Mutational analysis of a minibinder against a Chitinophaga silvatica peptidase C39 domain-containing protein

A lysine on an exposed strand marked the centre of the site on the target, a peptidase C39 domain-containing protein from Chitinophaga silvatica. The binder was a 76-residue minibinder. None of the designs was made or assayed, and all structures and outcomes were computed.

Target sequence: MLIYNSTVIPVMQNLLLPTDNSIVTFEFLKQLKVKVTFNSVKEAIHTHPNYPSLLSNSDSLKKWNIESTALKVPLNHFEELPLPFLTFLKKNGRQFILVTEMKNESIRYIDTQGIKKWITRDYFLQKWESVVLLAEGGITSGEANYKVARRNEVIKKLHLIIIIHTSLFQDLLPLF

Starting binder sequence: MTIARYEGERPDGTIVLVEIDLFDDGRFAIFETEDTDDPDAPFRLIYDDLTLDEVARLVNNRPDIRYVRNVEDAAQ

This is the structural model for those sequences.
């Protein structure tokens, strides 16, 4: 790793996030009211051989019994699309967004960082590639053994927090 | 951008329209629809993130479509 004062953090951030669709996919599942742990979403996305694509997301959804279809939609039918849906914009490196609302001349979406944004309809359509992933959850949708997987996820998170706090405290002990 | 449109006929007589798109990242996708009576019918994505060589292979190896011809060359 080449380290310079101001360049290391931005490079590491970009390397960690540019193709990771896990947050947006997890937000999609939450909007569909389907119970899948975030770790399971990350595992599915990161192990798929077709690096982030609409078909790789559709294949992951099939694992959780979620019906999905990837479509190219004519522009004159854009506002008729059921919400929410996954899509991507031109020159975004296949970074997916989740469109959640359409109001008047504005579009609300969630980006790869989980940040909710509003954008004008015209600017959105100028950047839009016309391809969407639609999905619908059902009674059988979700991760098998979700409650156990979720508890394990929470326990690991708590253990990590404890380890970090213990390490910080041990670093202070030699100062006394 | 759609760069090619084809029409085919499955063995059961179903007419299909196929579109091949080139995206800004230099990759291709292939879309299909069975409903030719509705000009606004959405096309279903059947392959994405393809190289040109992969597109050529897939178009030539479509065993479920007996005939593929370019219906309209307006998307040059």
């Amino acid at each position: 790793m080449l380290i310079y004062n101001s360049t290391v953090i931005p490079v590491m951030q970009n390397l960690l996030l540019p193709t990771d669709n896990s947050i947006v996919t997890f937000e999609f599942l939450k909007q569909l009211k389907v119970k899948v742990t975030f770790n399971s979403v990350k595992e599915a996305i990161h192990t798929h051989p077709n690096y982030p694509s609409l078909l790789s997301n559709s294949d992951s959804l099939k694992k959780w019994n979620i019906e999905s279809t990837a479509l190219k939609v004519p522009l004159n039918h854009f506002e008729e699309l059921p919400l929410p849906f996954l899509t991507f914009l031109k020159k975004n490196g296949r970074q997916f967004i989740l469109v959640t609302e359409m109001k008047n001349e504005s579009i609300r979406y969630i980006d790869t960082q989980g940040i909710k944004k509003w954008i004008t309809r015209d600017y959105f359509l100028q950047k839009w590639e016309s391809v969407v992933l639609l999905a619908e959850g059902g009674i059988t949708s979700g991760e098998a053994n979700y409650k156990v997987a979720r508890r394990n996820e929470v326990i690991k998170k708590l253990h990590l927090i404890i380890i970090i706090h213990t390490s910080l405290f041990q670093d202070l002990l030699p100062l006394f | 951008m759609t760069i090619a449109r084809y029409e085919g006929e499955r063995p059961d007589g179903t007419i299909v329209l196929v579109e091949i798109d080139l995206f800004d990242d230099g990759r291709f996708a292939i879309f299909e629809t069975e409903d030719t009576d509705d000009p606004d019918a959405p096309f279903r994505l059947i392959y994405d993130d393809l190289t040109l060589d992969e597109v050529a292979r897939l178009v030539n190896n479509r065993p479920d479509i007996r005939y593929v011809r370019n219906v309209e060359d307006a998307a040059q």

In the starting model, that lysine, target K72, formed salt bridges with binder E19 and D21 and lay against binder F31. Binder F43 and L45, in the fourth strand, made backbone hydrogen bonds with target K72 and A70. Each variant was built from the working design, the best so far, and compared with it.

Mutating P to I at position 42 was predicted to strengthen binding greatly. The loop proline had touched target L71, whereas isoleucine reached both L71 and H77, and binder D40 gained a hydrogen bond to target N76. The branched side chain probably filled this partly nonpolar patch better. The variant became the working design.

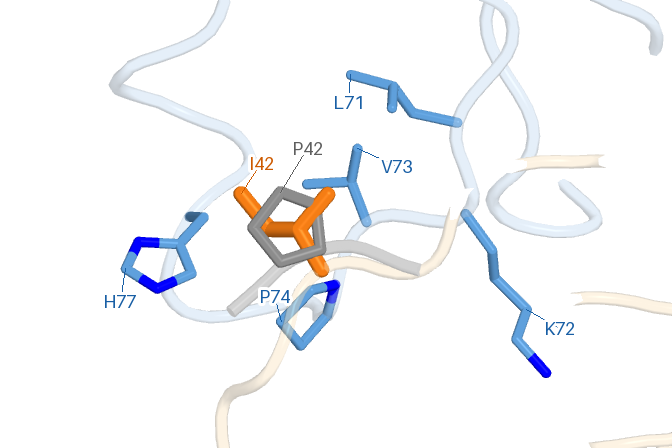
P to I at binder position 42 near target L71 and H77, with the old side chain gray, the new one orange and target residues blue. Each close-up shows one of several predicted models, with close polar atoms joined by dashes; some don't hold up in repeat predictions, and the text doesn't count them.

With D to N at position 40 and R to L at position 62, predicted binding was stronger, and both mutations were kept. Binder N40 still rested on target N76 but lacked the aspartate's hydrogen bond to it, and position 62 had no steady target contact. The contacts did not explain the gain.

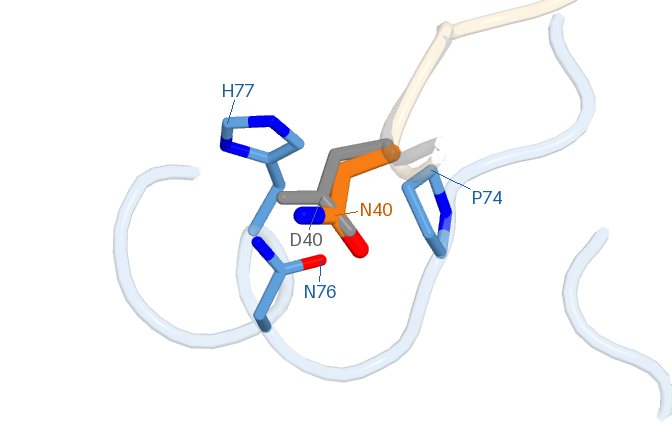
D to N at binder position 40, with target P74, N76 and H77.

A variant combining D to E at position 24 with I to W at position 42 was expected to be a much weaker binder. Binder E24 retained the contacts with target K90 and E129, while tryptophan added target V73, P74 and L81. More contact was no advantage here, possibly because the large ring fitted poorly, although neither mutation was isolated.

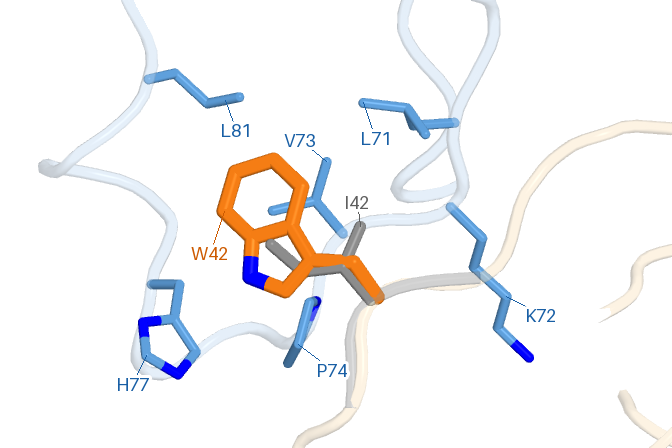
I to W at binder position 42, with target L71, V73, P74, H77 and L81.

Changing R to P at position 44 was predicted to weaken binding severely, and no reliable complex emerged. The arginine had only grazed target A70 and L71, but it sat between the two binder residues that paired with the target strand. Proline, with its constrained backbone and missing amide hydrogen, probably disrupted that pairing.

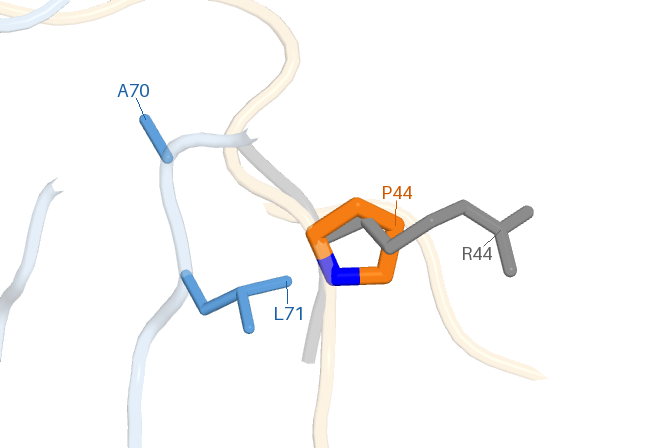
R to P at binder position 44, with target A70 and L71.

Three mutations together, F to Y at position 28, D to N at position 49 and E to W at position 54, outperformed the working design in silico and were carried forward. Binder positions 28 and 54 made no steady target contact. Binder N49 brushed target N50, Y51 and P52 in addition to S53 and R94, while binder D48 lost contact with target L54 and L55. These changes offered no clear explanation.

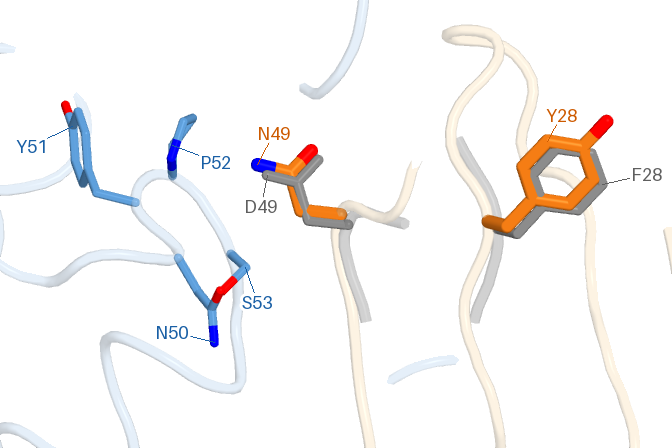
D to N at binder position 49 and F to Y at position 28, with target N50, Y51, P52 and S53.

Predicted binding was far weaker after F to R at position 43, with no dependable binding mode. The phenylalanine had lain against target K72 as well as bonding to its backbone. Arginine presumably placed a repelling charge beside the lysine where a ring had been.

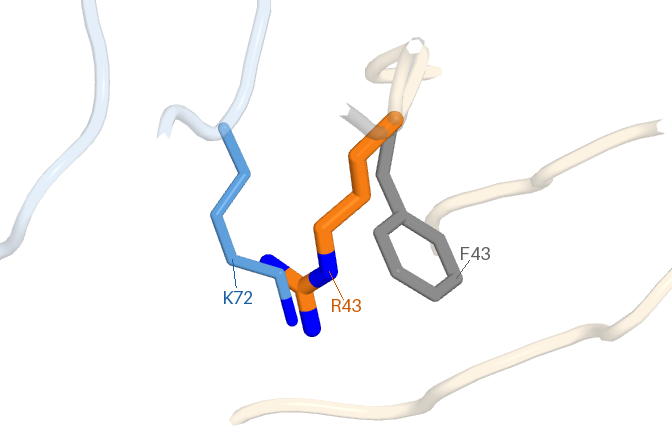
F to R at binder position 43, overlaid on the earlier pose beside target K72.

Pairing E to D at position 19 with D to E at position 48 left predicted binding essentially unchanged, and neither was adopted. Both acids kept their salt bridges, to target K72 and R94 respectively, suggesting that charge mattered more than length. Binder E48 also hydrogen bonded to the backbone of target L54 and L55, without net benefit.

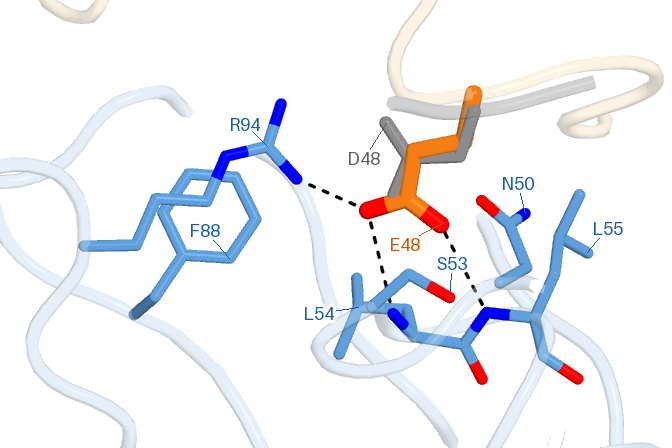
D to E at binder position 48, with target S53, L54, L55 and R94.

The variant with N to L at position 40 and R to N at position 44 underperformed in silico. Leucine still touched target N76, but the binder's backbone hydrogen bond to target H77 disappeared, which may have contributed. Binder N44, like the arginine, only skimmed the target strand.

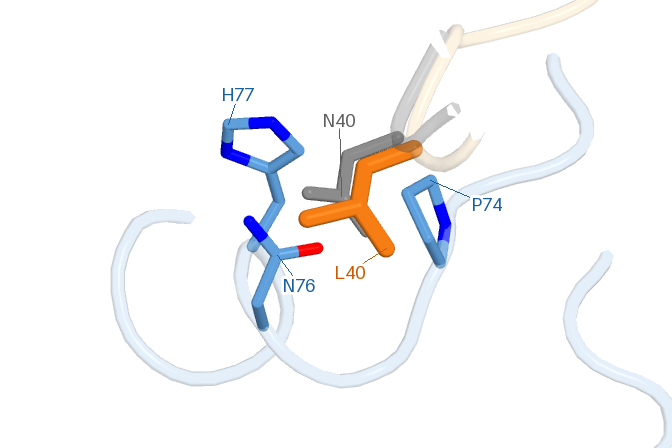
N to L at binder position 40, with target P74, N76 and H77.

Mutating A to S at position 41, R to E at position 44 and Y to K at position 47 was predicted to weaken binding sharply. All three were marginal contacts before and after, although binder F43 no longer lay against target K72. An indirect effect on the pairing strand was possible, but the contacts left the size of the loss unexplained.

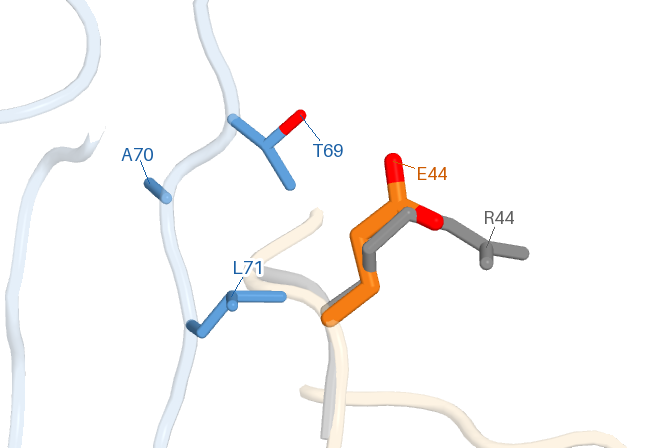
R to E at binder position 44, with target T69, A70 and L71.

Reverting N to D at position 40 made no appreciable difference to predicted binding, so N40 stayed. The hydrogen bond to target N76 returned but apparently added little. This hinted that the earlier gain had owed more to binder L62, although the background had since changed.

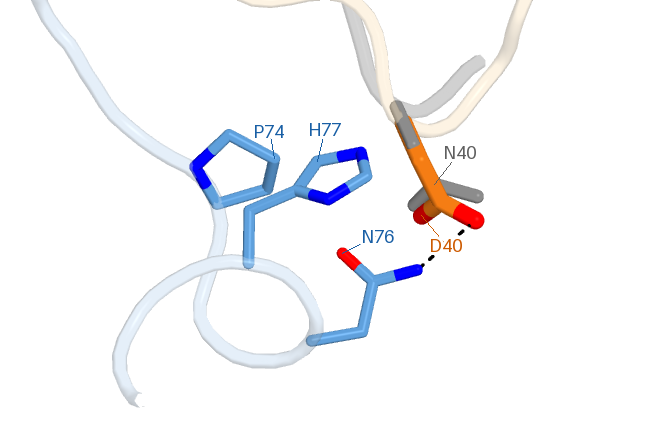
N to D at binder position 40, with target P74, N76 and H77.

A much weaker binder was expected from I to L at position 42, Y to I at position 47 and D to R at position 48, which yielded no credible complex. Binder D48 had formed a salt bridge with target R94, so repulsion between arginines was a plausible cause. Altered packing against target L71 and H77 could not be excluded.

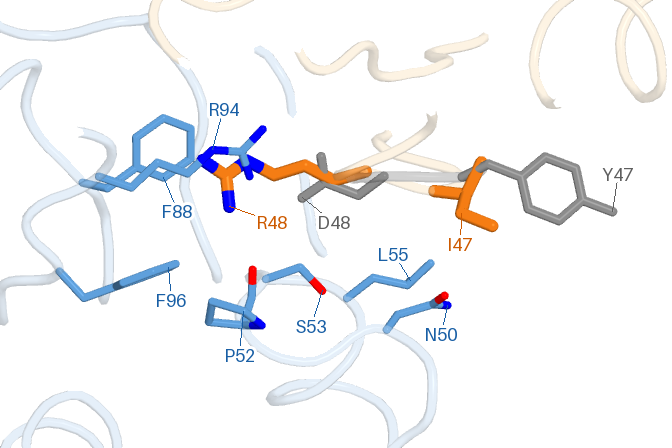
D to R at binder position 48 and Y to I at position 47, overlaid on the earlier pose near target S53, L55 and R94.

With F to E at position 31 and N to T at position 40, predicted binding was far weaker and the binder could not be placed reliably. Binder F31 had covered target V131 and K72. Although glutamate complemented the lysine's charge, it probably suited the valine poorly. The threonine's effect was not separable.

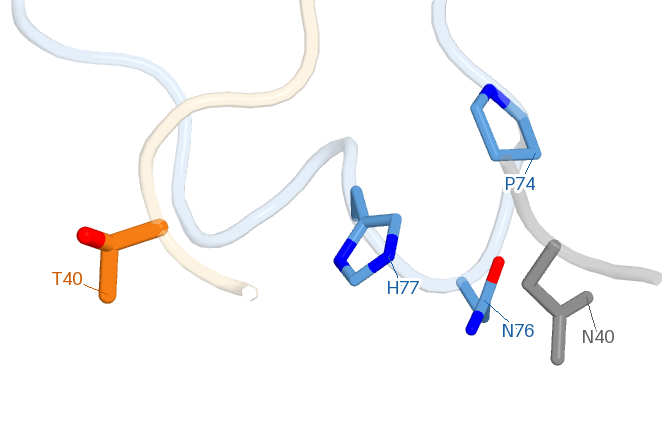
N to T at binder position 40, overlaid on the earlier pose near target P74, N76 and H77.

The combination of D to E at positions 24 and 25 with L to N at position 45 underperformed badly in silico. The binder shifted, and its E24 took up a salt bridge with target R94 as positions 25 and 48 lost theirs. Binder N45 kept the backbone bond to target A70 but left L55, consistent with a need for a nonpolar side chain there.

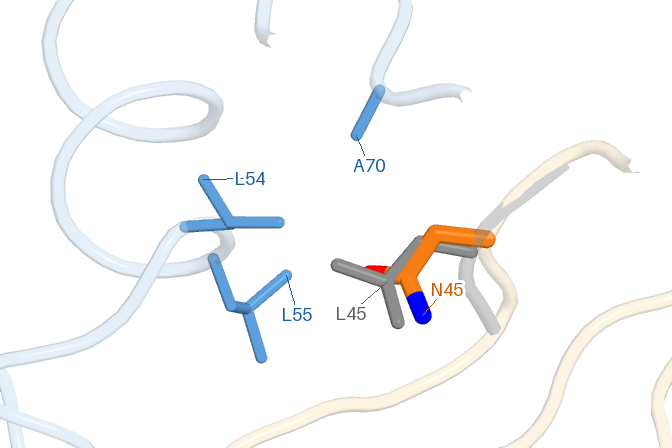
L to N at binder position 45, with target L54, L55 and A70.

On its own, F to Y at position 31 was predicted to weaken binding. The ring still met target K72 and V131, but binder D21 no longer nestled against K72. The added hydroxyl may have crowded the groups around the lysine.

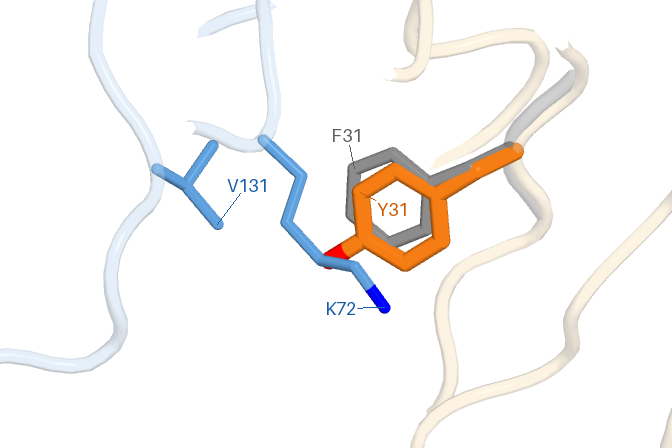
F to Y at binder position 31, with target K72 and V131.

Mutating F to L at position 43 and L to K at position 45 gave a design expected to be a far weaker binder, with no trustworthy pose. It removed a ring from target K72 and put a charge where leucine had met target L55 and A70. Either could have undermined the strand pairing.

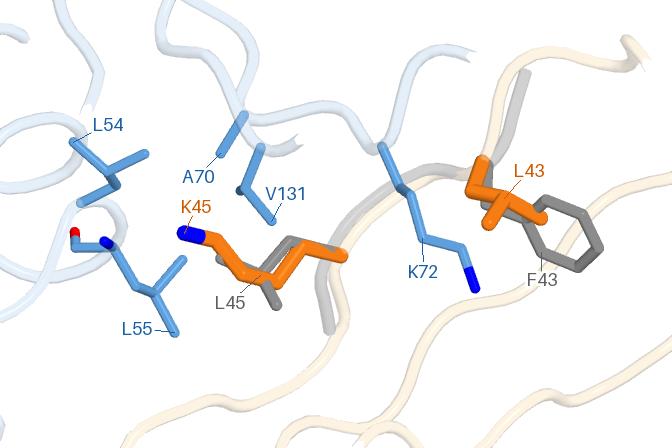
F to L at binder position 43 and L to K at position 45, overlaid on the earlier pose near target L55, A70 and K72.

Predicted binding was weaker with F to W at position 23, D to E at position 25 and F to Y at position 31. Tryptophan preserved the contacts with target F88, E129 and V131, but binder E25 again failed to hold target G93 and R94. Because Y31 alone had been unfavorable, the other two mutations could not be judged.

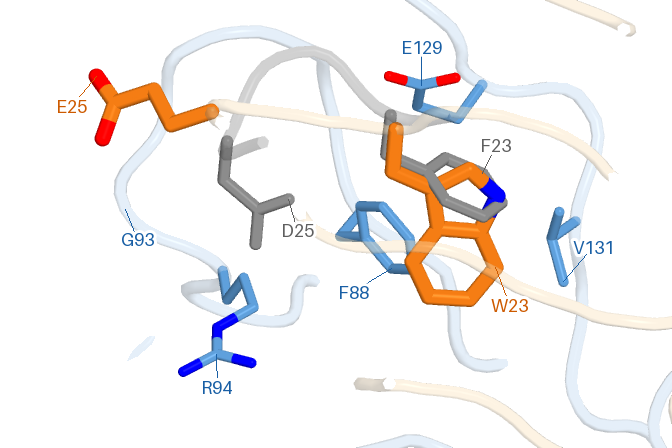
F to W at binder position 23 and D to E at position 25, with target F88, G93, R94, E129 and V131.

A variant carrying D to W at position 25, L to G at position 45 and N to R at position 49 fell far below the working design in silico and had no convincing pose. It removed one acidic partner of target R94, introduced a positive charge nearby and deleted the side chain facing target L55. Any of these could have contributed.

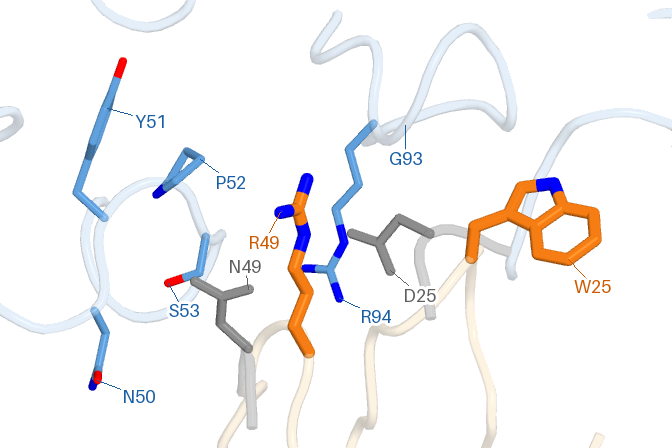
N to R at binder position 49 and D to W at position 25, overlaid on the earlier pose near target P52, S53, G93 and R94.

Reversing the charge with E to K at position 19 was predicted to weaken binding greatly. The salt bridge to target K72 gave way to two neighboring positive charges, and binder D21 and F43 no longer lay against that lysine. Repulsion was the likely cause.

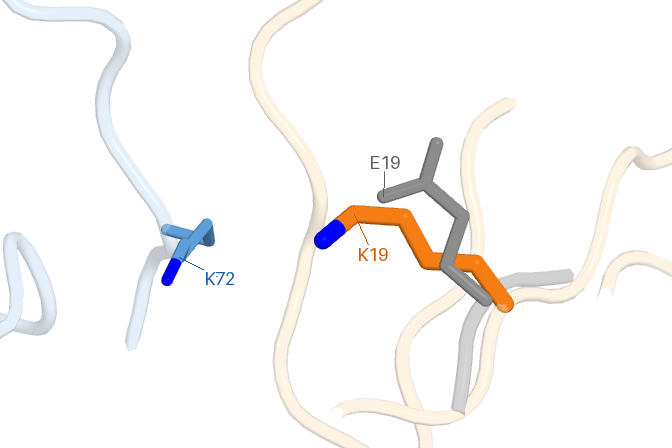
E to K at binder position 19, with target K72.

The best design overall carried Y28, N40, I42, N49, W54 and L62. It had a confidently modelled interface and was expected to be a much stronger binder than the starting design.

Final binder sequence: MTIARYEGERPDGTIVLVEIDLFDDGRYAIFETEDTDDPNAIFRLIYDNLTLDWVARLVNNLPDIRYVRNVEDAAQ

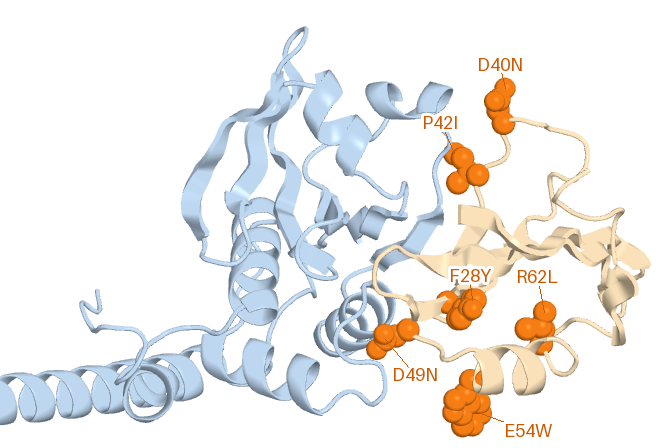
The final complex, with the target pale blue, the binder pale orange and side chains that differ from the start as orange spheres.

The predictions favored a binder that paired an intact strand, through positions 43 and 45, with target K72 and A70. They favored surrounding K72 with acids at binder positions 19 and 21 and phenylalanines at 31 and 43. Nonpolar contact came from binder I42 on target L71 and H77, binder L45 on target L55, and binder F23 on target F88 and V131, with I42 the only gain traced to a single mutation. Target R94 was served by aspartate at binder position 25 and either acid at 48, while position 40 accepted N or D.

The predictions argued against positive charge beside target K72, proline in the pairing strand and tyrosine at binder position 31. Less certainly, since the evidence came from combined mutations, they disfavored positive charge near target R94, tryptophan at binder position 42 and loss of the leucine at 45.